# Case study: an antibody Fv against a YhcH/YjgK/YiaL family protein

The target is a YhcH/YjgK/YiaL family protein from Hymenobacteraceae; the sequence shown may be one domain of it.

Target sequence: MILDKLANAHRYTCLHPLFEQAFQYLQETDLATEPNGVHEINGKQLFAIVSEGKGVSKQEAKLEVHRKYIDIQFVISGTDHMGWKDLAMCSVPNDPYTEERDAAFFPDKTDNWFNVPAGSFTIFYPDDAHAAMITEEVVRKVVLKIAVK

Starting Fv, each chain numbered sequentially from its first residue: VH: EVQLQESGPSLVKPSQTLSLTCSVTGDSITSKSLSWIRKFPGNKLEYMGYILIYGKAKYHPSLKSRISITRDTSKNQYYLQLNSVTTEDTATYYCARGLGEYWGQGTSVTVSS VL: DIVLTQSPATLSVTPGDSVSLSCRASQSVGQMLHWYQQKSHESPRLLIKYAKNLQSGIPSRFSGSGSGTDFTLSINSVETEDFGMYFCQQSFSSSRTFGGGTKLEIK

Here is the predicted structure of the unmutated complex.
Amino acid sequence: MILDKLANAHRYTCLHPLFEQAFQYLQETDLATEPNGVHEINGKQLFAIVSEGKGVSKQEAKLEVHRKYIDIQFVISGTDHMGWKDLAMCSVPNDPYTEERDAAFFPDKTDNWFNVPAGSFTIFYPDDAHAAMITEEVVRKVVLKIAVK
Amino acid sequence: EVQLQESGPSLVKPSQTLSLTCSVTGDSITSKSLSWIRKFPGNKLEYMGYILIYGKAKYHPSLKSRISITRDTSKNQYYLQLNSVTTEDTATYYCARGLGEYWGQGTSVTVSS
Amino acid sequence: DIVLTQSPATLSVTPGDSVSLSCRASQSVGQMLHWYQQKSHESPRLLIKYAKNLQSGIPSRFSGSGSGTDFTLSINSVETEDFGMYFCQQSFSSSRTFGGGTKLEIK
Repeated sequence: MILDKLANAHRYTCLHPLFEQAFQYLQETDLATEPNGVHEINGKQLFAIVSEGKGVSKQEAKLEVHRKYIDIQFVISGTDHMGWKDLAMCSVPNDPYTEERDAAFFPDKTDNWFNVPAGSFTIFYPDDAHAAMITEEVVRKVVLKIAVK
Repeated sequence: EVQLQESGPSLVKPSQTLSLTCSVTGDSITSKSLSWIRKFPGNKLEYMGYILIYGKAKYHPSLKSRISITRDTSKNQYYLQLNSVTTEDTATYYCARGLGEYWGQGTSVTVSS
Repeated sequence: DIVLTQSPATLSVTPGDSVSLSCRASQSVGQMLHWYQQKSHESPRLLIKYAKNLQSGIPSRFSGSGSGTDFTLSINSVETEDFGMYFCQQSFSSSRTFGGGTKLEIK
């Protein structure tokens, strides 16, 4: 997993052919006024999900993974509290993977928690089990979905 | 509110270098990408190039050998330098922010002897 | 270079007509296609970003559609303030390009 500021995004553009376009979207779009919902950038290869709202408690948090997509999660306003765990250390999922949602959920807990402030992003690969939106404040964020292949 | 203003010469001789400044107020020039775009006589637009928030510039291939886009974050300004101009570089030059949510008013540049 | 071909080159209409302007890319640009208006003696104005996303402050009579290579800007019930030049622009490549433009003029 990666945690860094948008100003440092150039460090990571070599990691995937579509990361440059993904970071280009973040630095060209007026994200403060971008409508909530799904925004296609490069078809099913690259799209953005813009959202704003309050999250859940730490007790309600669930670790999740995705198989088809890498996540770049960028915080526009507020602070997102996120958790991480190596998928290899997770037990059997209690909510199994389906292709429709591209997600599986795990009953496991993690000791790895961190704050992601406005102007920062995380990158989660398929083997990065993660929880996000562990907050009572309103957080506005964008999740970029980048096809693994 | 973000505002952009172009400044520079209105007349440049052939073979000289055209140098333009875009002054930005209302936000930092490192918060969004910044571009130079020109409009030729006959209402044709050319995307000349842009500079990313981390300072890397990208250029139109036809201009790559003679264009430079740079910035000074302490002055909140960014610059166009176009070397070896010809009469075909006569255009209105615009600076723009992001995808063009904000534009300067444009500056008319004539290349003539 | 990705070539953007706009058609028609000129479109003459009466206020109140509905119109569609075409932009075709020489290769797929996904949804990374944007539409601009430029009136006489004004700076360009962003209308539509990422093929179909209406820019804040733009009237709802403007809409965009398409993906890949074929894109359309639609104006429902043209108003007198809408006459001018319309350009598409792609940001798929770092070598960004504009289309040749469509002039929307009064009949």

All structures and effects described here were computed, by modelling each complex and judging its binding interface; none was measured.

## VH: I to L at position 53

The first trial made a single mutation, I to L at position 53 of VH, and gave a poorer predicted binder than the starting template, which was kept. Position 53 lies in CDR-H2. I53 had rested against the target's L6, in a loop, and Q27, in a helix, and its backbone had hydrogen-bonded to Q27. L53 kept only the contact with Q27's side of the site, and K32 of VH also lost its contact with Q27. The two side chains are equally greasy, so the loss probably reflected shape rather than polarity.

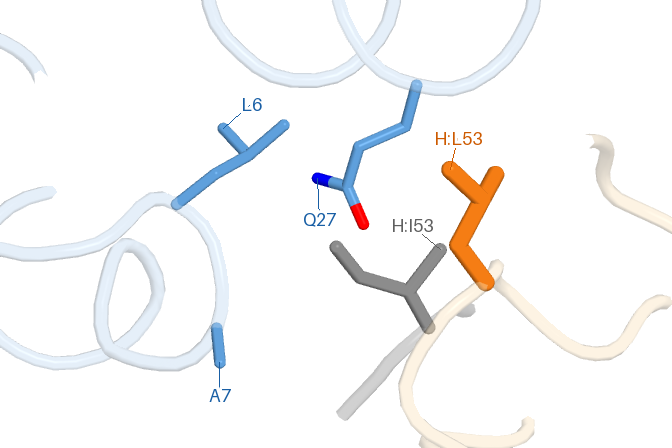
Close-up of I to L at position 53 of VH, with the old side chain in gray, the new one in orange and target residues L6, A7 and Q27 in blue. Here and below, any dashes link polar atoms that lie close in one sampled model; the text goes by what most predictions agree on, which may be fewer bonds.

## VH: S to R at position 33, Y to S at 54, G to H at 98; VL: N to S at position 53

This trial combined four mutations: S to R at position 33, Y to S at 54 and G to H at 98 in VH, with N to S at 53 in VL. Predicted affinity was essentially unchanged, and the template stayed as it was. In CDR-H1, R33 replaced a hydrogen bond to the target's E28 with a salt bridge to it. In CDR-H3, H98 gained contact with E28 and a hydrogen bond to the backbone of Q27. In CDR-H2, however, S54 gave up Y54's contact with H10 and touched A7 instead, and S53 of VL lost a faint contact with E34 and H39. K58 of VH also lost its salt bridge with E20. Gains and losses may have offset each other, but the trial could not assign a share to any one mutation.

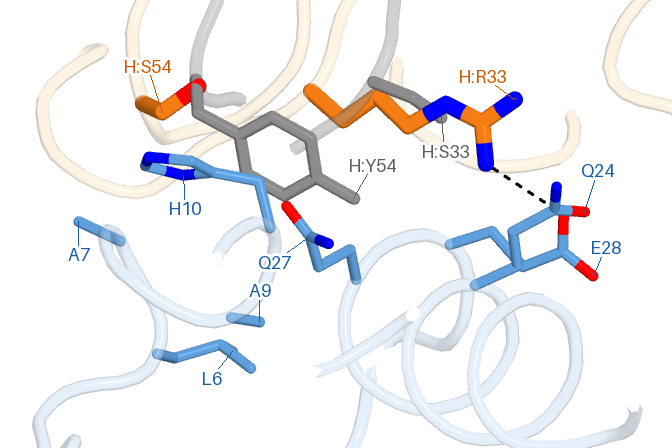
Close-up of Y to S at position 54 and S to R at position 33 of VH, with target residues L6, A7, A9, H10, Q24, Q27 and E28.

## VL: S to T at position 91

The mutation S to T at position 91 of VL had a negative predicted effect, so the template was retained. S91 sits in CDR-L3, where its backbone had hydrogen-bonded to Q24 on a target helix. With T91 that bond was gone and only a marginal contact with Q24 remained. Threonine keeps serine's hydroxyl but adds a methyl group, so the extra bulk may have disturbed a close backbone approach.

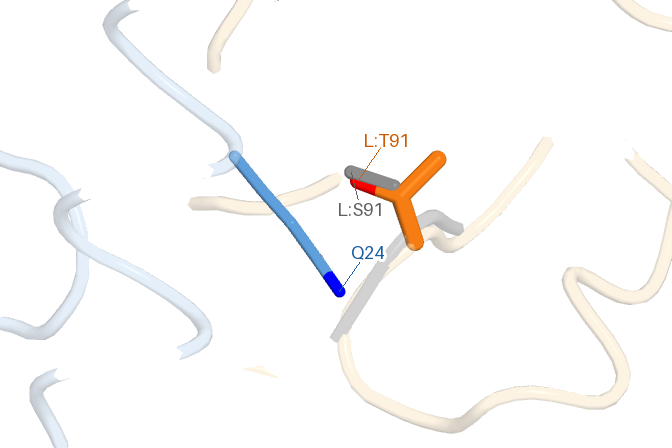
Close-up of S to T at position 91 of VL, with target residue Q24.

## VH: K to R at position 32

Replacing K with R at position 32 of VH left predicted affinity about where it was, and the template did not change. K32, in CDR-H1, had lain against Q27 and E28 of the target. R32 kept the contact with E28, lost the one with Q27 and formed a salt bridge with D30 in the neighboring loop. Both side chains are positively charged, which suits this acidic patch and may be why the exchange was tolerated.

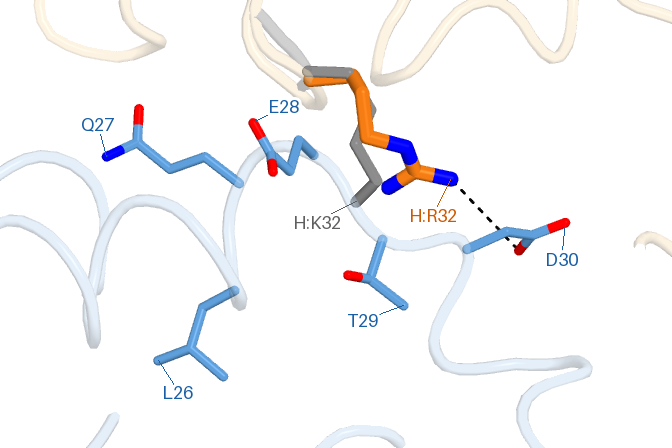
Close-up of K to R at position 32 of VH, with target residues L26, Q27, E28, T29 and D30.

## VH: I to T at position 53, E to A at 101; VL: Y to R at position 50, F to L at 92

Here I to T at position 53 and E to A at 101 in VH were joined by Y to R at 50 and F to L at 92 in VL. The combination was a much poorer predicted binder, and the template was kept. Some polar contacts were gained: T53 added a side-chain hydrogen bond to Q27, and R50, in CDR-L2, kept its contact with Y25 while forming a salt bridge with E34. Against that, T53 no longer reached L6, A101 lost a slight contact with E28 and D30, and L92 lost the backbone hydrogen bond that F92 had made to Q21. M32 of VL also came away from Q21. The new polar contacts evidently did not compensate in the prediction, though the damage cannot be pinned on one mutation.

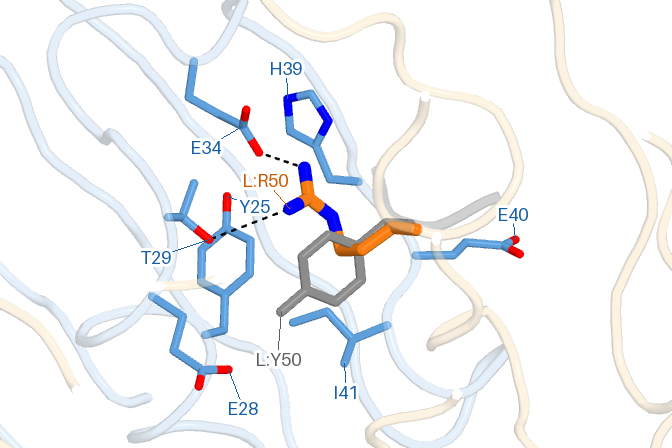
Close-up of Y to R at position 50 of VL, with target residues Y25, E28, T29, E34, H39, E40 and I41.

## VH: G to S at position 98, L to G at 99, E to W at 101; VL: Y to H at position 50

Three CDR-H3 mutations, G to S at position 98, L to G at 99 and E to W at 101, were tried with Y to H at position 50 of VL. Together they lowered predicted affinity, and the template stood. L99 had rested on E28, whereas G99, with no side chain, only grazed it. W101 made a fuller contact with D30, S98 changed little, and H50 still lay against Y25. Elsewhere, K32 and L52 of VH lost their contacts with Q27. The missing leucine side chain is a plausible contributor, but the mutations were not separated.

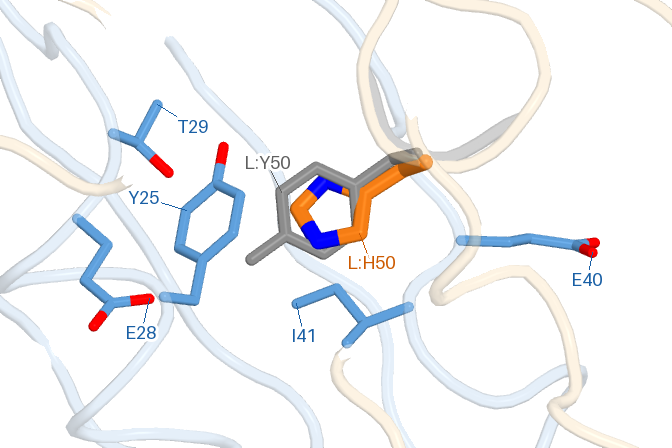
Close-up of Y to H at position 50 of VL, with target residues Y25, E28, T29, E40 and I41.

## VH: S to T at position 33, I to L at 53, Y to D at 54; VL: Y to F at position 50

This trial grouped S to T at position 33, I to L at 53 and Y to D at 54 in VH with Y to F at 50 in VL. The result was a better predicted binder, and all four mutations passed into the new template. T33 kept the hydrogen bond to E28 and rested more fully against it. D54 still touched H10 and now hydrogen-bonded to it, a reasonable pairing for an acidic side chain and a histidine. F50 preserved the aromatic contact with Y25. L53 reached L6, A7 and Q27, although the backbone hydrogen bond to Q27 was lost, as was L52's contact with the same residue. The same leucine had lowered predicted affinity when introduced alone, so its value seems to depend on its surroundings; which partner mattered was not resolved.

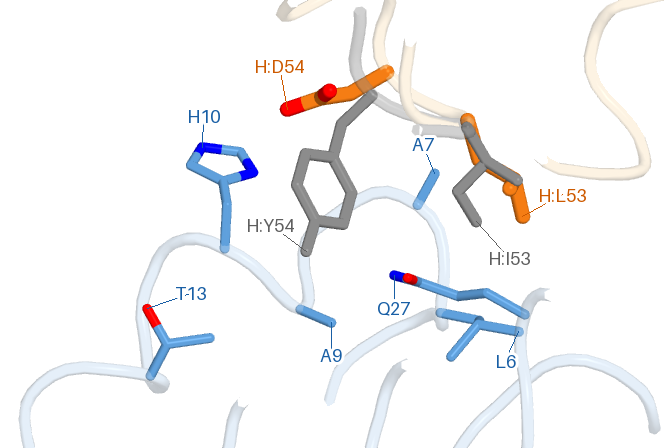
Close-up of I to L at position 53 and Y to D at position 54 of VH, with target residues L6, A7, A9, H10, T13 and Q27.

## VL: G to D at position 30

With G to D at position 30 of VL, predicted affinity was higher, and D30 joined the template. Glycine at this CDR-L1 position had made only slight contact with I41 and N42, on a target strand. D30 of VL hydrogen-bonded to the target's Q21, something glycine, lacking a side chain, could not do. In VH, K32 gained a hydrogen bond to the backbone of L26, E101 gained one to the backbone of the target's D30, and the backbones of L99 and E28 became bonded. There were costs too: K58 of VH lost its salt bridge with E20, and Q31 of VL lost some contact with E40 and I41. The added polar side chain probably helped, on balance.

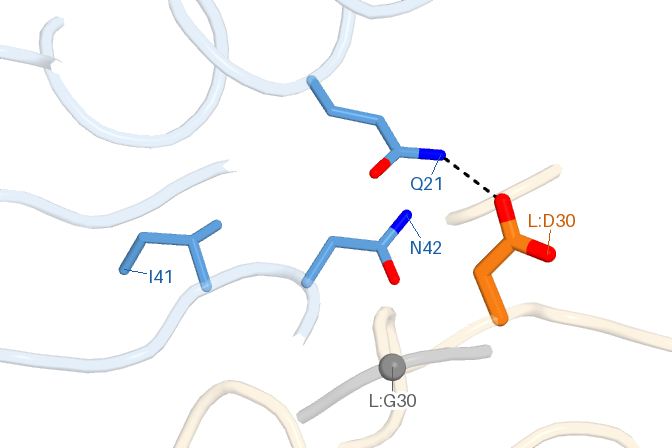
Close-up of G to D at position 30 of VL, with target residues Q21, I41 and N42.

## VL: F to V at position 50

The mutation F to V at position 50 of VL gave a far poorer predicted binder, and the template kept its phenylalanine. F50 had covered Y25 and I41 of the target. For V50 the modelling did not settle on a trustworthy arrangement, so no replacement contacts can be described. Valine is greasy but smaller and not aromatic, and may have been unable to fill the same space.

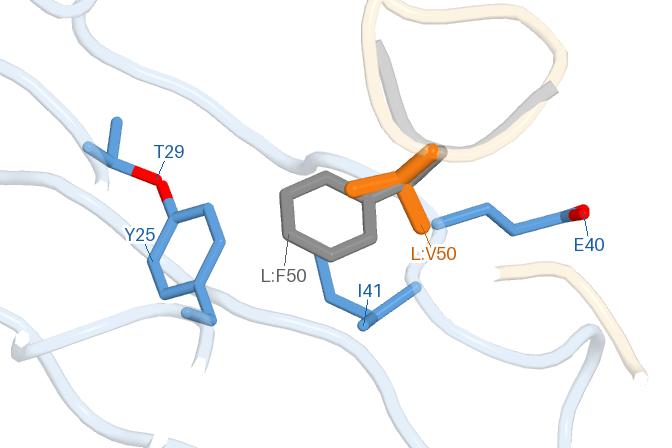
Close-up of F to V at position 50 of VL, with the variant laid onto the earlier design's pose and target residues Y25, T29, E40 and I41.

## VH: K to N at position 32

At position 32 of VH, K to N sharply lowered predicted affinity, and K32 was retained. In the template K32 touched Q27, E28 and T29 and hydrogen-bonded to the backbone of L26. The N32 complex had no reliable predicted pose, so its contacts are unknown. Asparagine is shorter and uncharged; since arginine had been tolerated here in the earlier template, loss of positive charge is a likely reason.

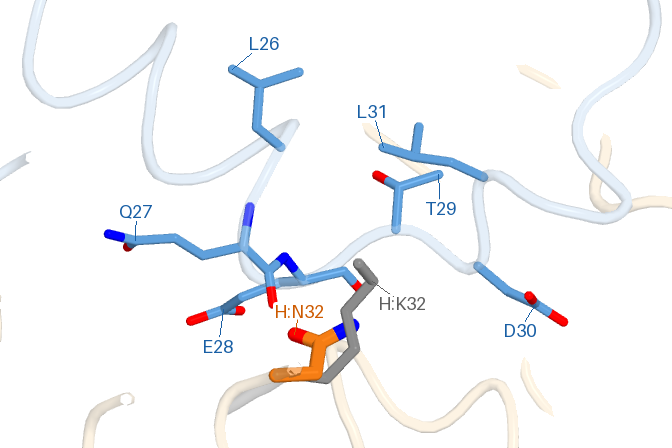
Close-up of K to N at position 32 of VH, with the variant laid onto the earlier design's pose and target residues L26, Q27, E28, T29, D30 and L31.

## VH: L to M at position 99

The mutation L to M at position 99 of VH had a strongly negative predicted effect, leaving the template unchanged. L99 had rested on E28 and shared a backbone-to-backbone hydrogen bond with it. M99 had no lasting contact with the target, and the whole binder moved in the model. T33's hydrogen bond to E28 and Q31's contact with I41 also disappeared. Methionine is hydrophobic too, so greasiness alone was evidently not enough, but the contacts do not show why so modest a change moved the pose.

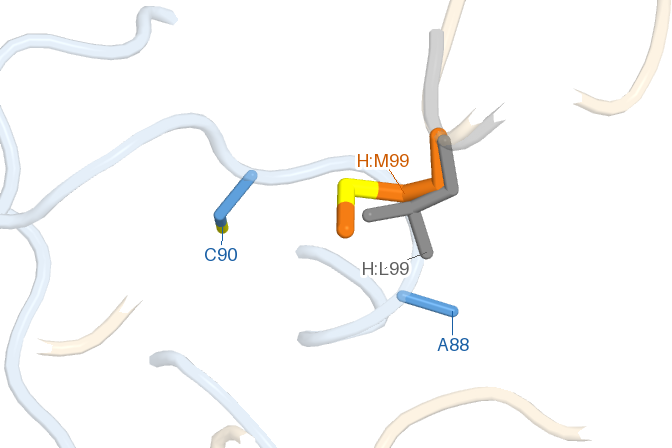
Close-up of L to M at position 99 of VH, with the old binder laid onto the new pose and target residues A88 and C90.

## VH: L to M at position 53, G to R at 98, L to F at 99; VL: S to T at position 56

L to M at position 53, G to R at 98 and L to F at 99 in VH were combined with S to T at 56 in VL. This was a much poorer predicted binder, and none of the four was carried forward. The binder adopted a different pose: M53 left L6, A7 and Q27 for Q21 and Q24, while F99 only skimmed E28. R98 gained a salt bridge with E28 and a hydrogen bond to Q27, and T56 lost S56's slight contact with T33. The new charge pairing evidently did not rescue the predicted interface, and the separate contributions remain unknown.

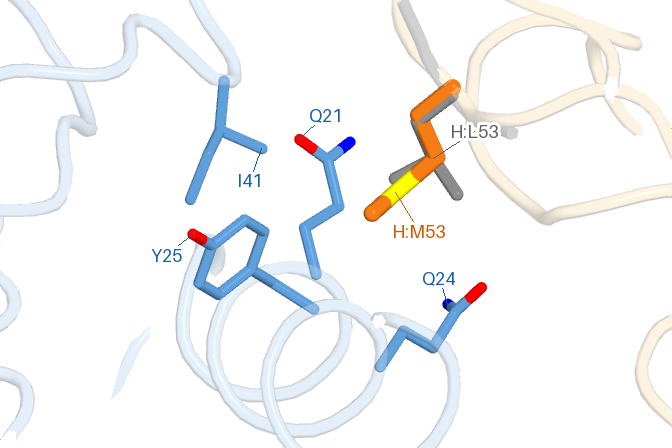
Close-up of L to M at position 53 of VH, with the old binder laid onto the new pose and target residues Q21, Q24, Y25 and I41.

## VL: S to Y at position 91

Changing S to Y at position 91 of VL brought a large drop in predicted affinity, and the template retained S91. That serine had hydrogen-bonded to Q24 through both its backbone and its side chain. No dependable pose emerged for Y91. Tyrosine is far larger, and with the smaller step to threonine also unfavorable, limited space is a sensible inference.

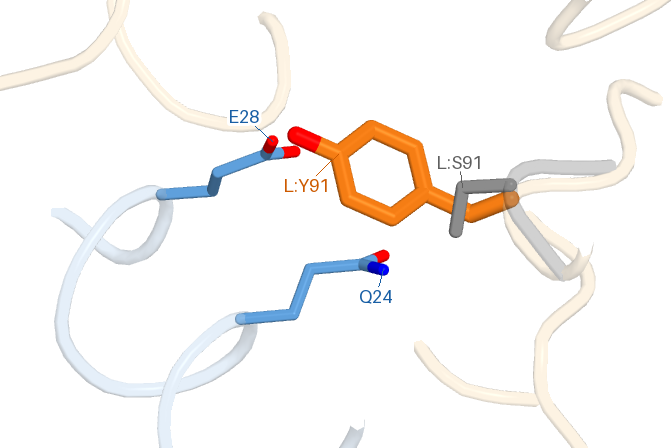
Close-up of S to Y at position 91 of VL, with the variant laid onto the earlier design's pose and target residues Q24 and E28.

## VL: K to R at position 52

K to R at position 52 of VL, in CDR-L2, produced a far poorer predicted binder, so K52 stayed in the template. Yet both side chains formed a salt bridge with the target's E40, and both carry a positive charge. The recorded contacts therefore do not explain the size of the drop.

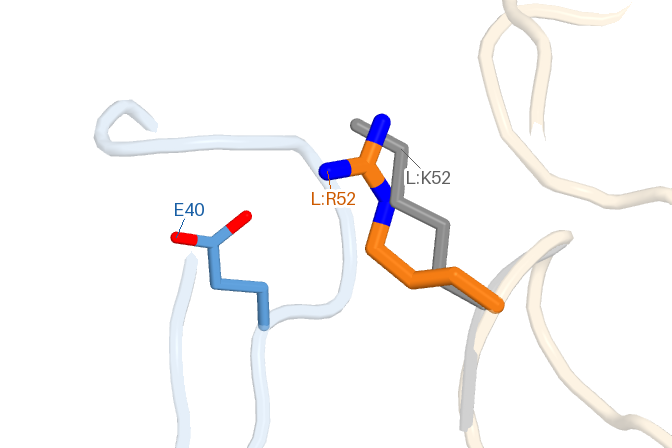
Close-up of K to R at position 52 of VL, with target residue E40.

## VH: K to S at position 56

The mutation K to S at position 56 of VH had a positive predicted effect, and S56 entered the template. Neither K56 nor S56, in CDR-H2, had a steady contact with the target. The one gain noted was remote: Q31 of VL again rested against E40. Removing a positive charge may have mattered indirectly, but the contacts do not establish a cause.

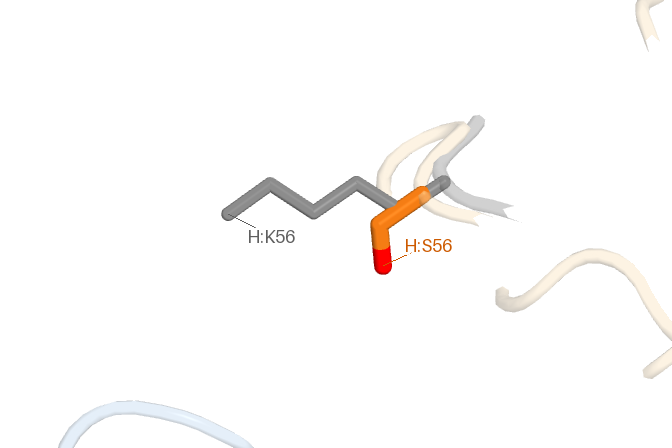
Close-up of K to S at position 56 of VH, where no target residue is close enough to be drawn.

## The final design

The last template was the overall best, and a far better predicted binder than the starting Fv. It carried T33, L53, D54 and S56 in VH, and D30 and F50 in VL.

Final Fv: VH: EVQLQESGPSLVKPSQTLSLTCSVTGDSITSKTLSWIRKFPGNKLEYMGYILLDGSAKYHPSLKSRISITRDTSKNQYYLQLNSVTTEDTATYYCARGLGEYWGQGTSVTVSS VL: DIVLTQSPATLSVTPGDSVSLSCRASQSVDQMLHWYQQKSHESPRLLIKFAKNLQSGIPSRFSGSGSGTDFTLSINSVETEDFGMYFCQQSFSSSRTFGGGTKLEIK

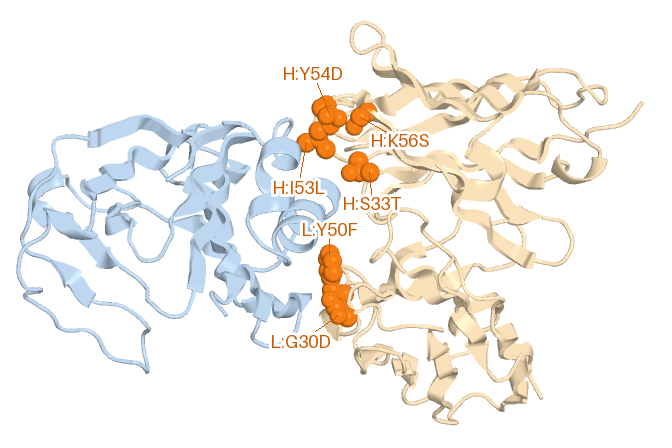
The whole final complex, with the target in pale blue, the binder in pale orange and the side chains that differ from the start as orange spheres.

## What this target wants from a binder

The predictions favored a VH centered on the target's helix residues Q27 and E28. Position 32 wanted a positive charge: lysine and arginine were comparable, while asparagine was much worse. Leucine was the best choice found at 99; methionine alone was strongly unfavorable, and glycine and phenylalanine appeared only in losing combinations. At 53, a greasy side chain reaching L6 and Q27 looked suitable, but the choice between isoleucine and leucine depended on context. Threonine at 33 and aspartate at 54, facing E28 and H10, belonged to a successful group, so their individual worth is unproven. Serine was favored over lysine at 56, for reasons the contacts leave open.

In VL, the predictions favored aspartate at 30, near Q21 and N42, and a large aromatic residue at 50, against Y25 and I41. Valine at 50 was poor by itself; histidine and arginine there were seen only in unsuccessful groups. Position 91 favored small serine beside Q24, and 52 favored lysine opposite E40, even over arginine. Q31, K49 and R96 also made polar contacts in the final model, with E40, E34 and E28 respectively, but were never varied.

The main things to avoid were bulk at VL 91, loss of charge at VH 32 and substitutions at VH 99. Nor should a new salt bridge be trusted by itself: several came with no predicted gain, or with a loss.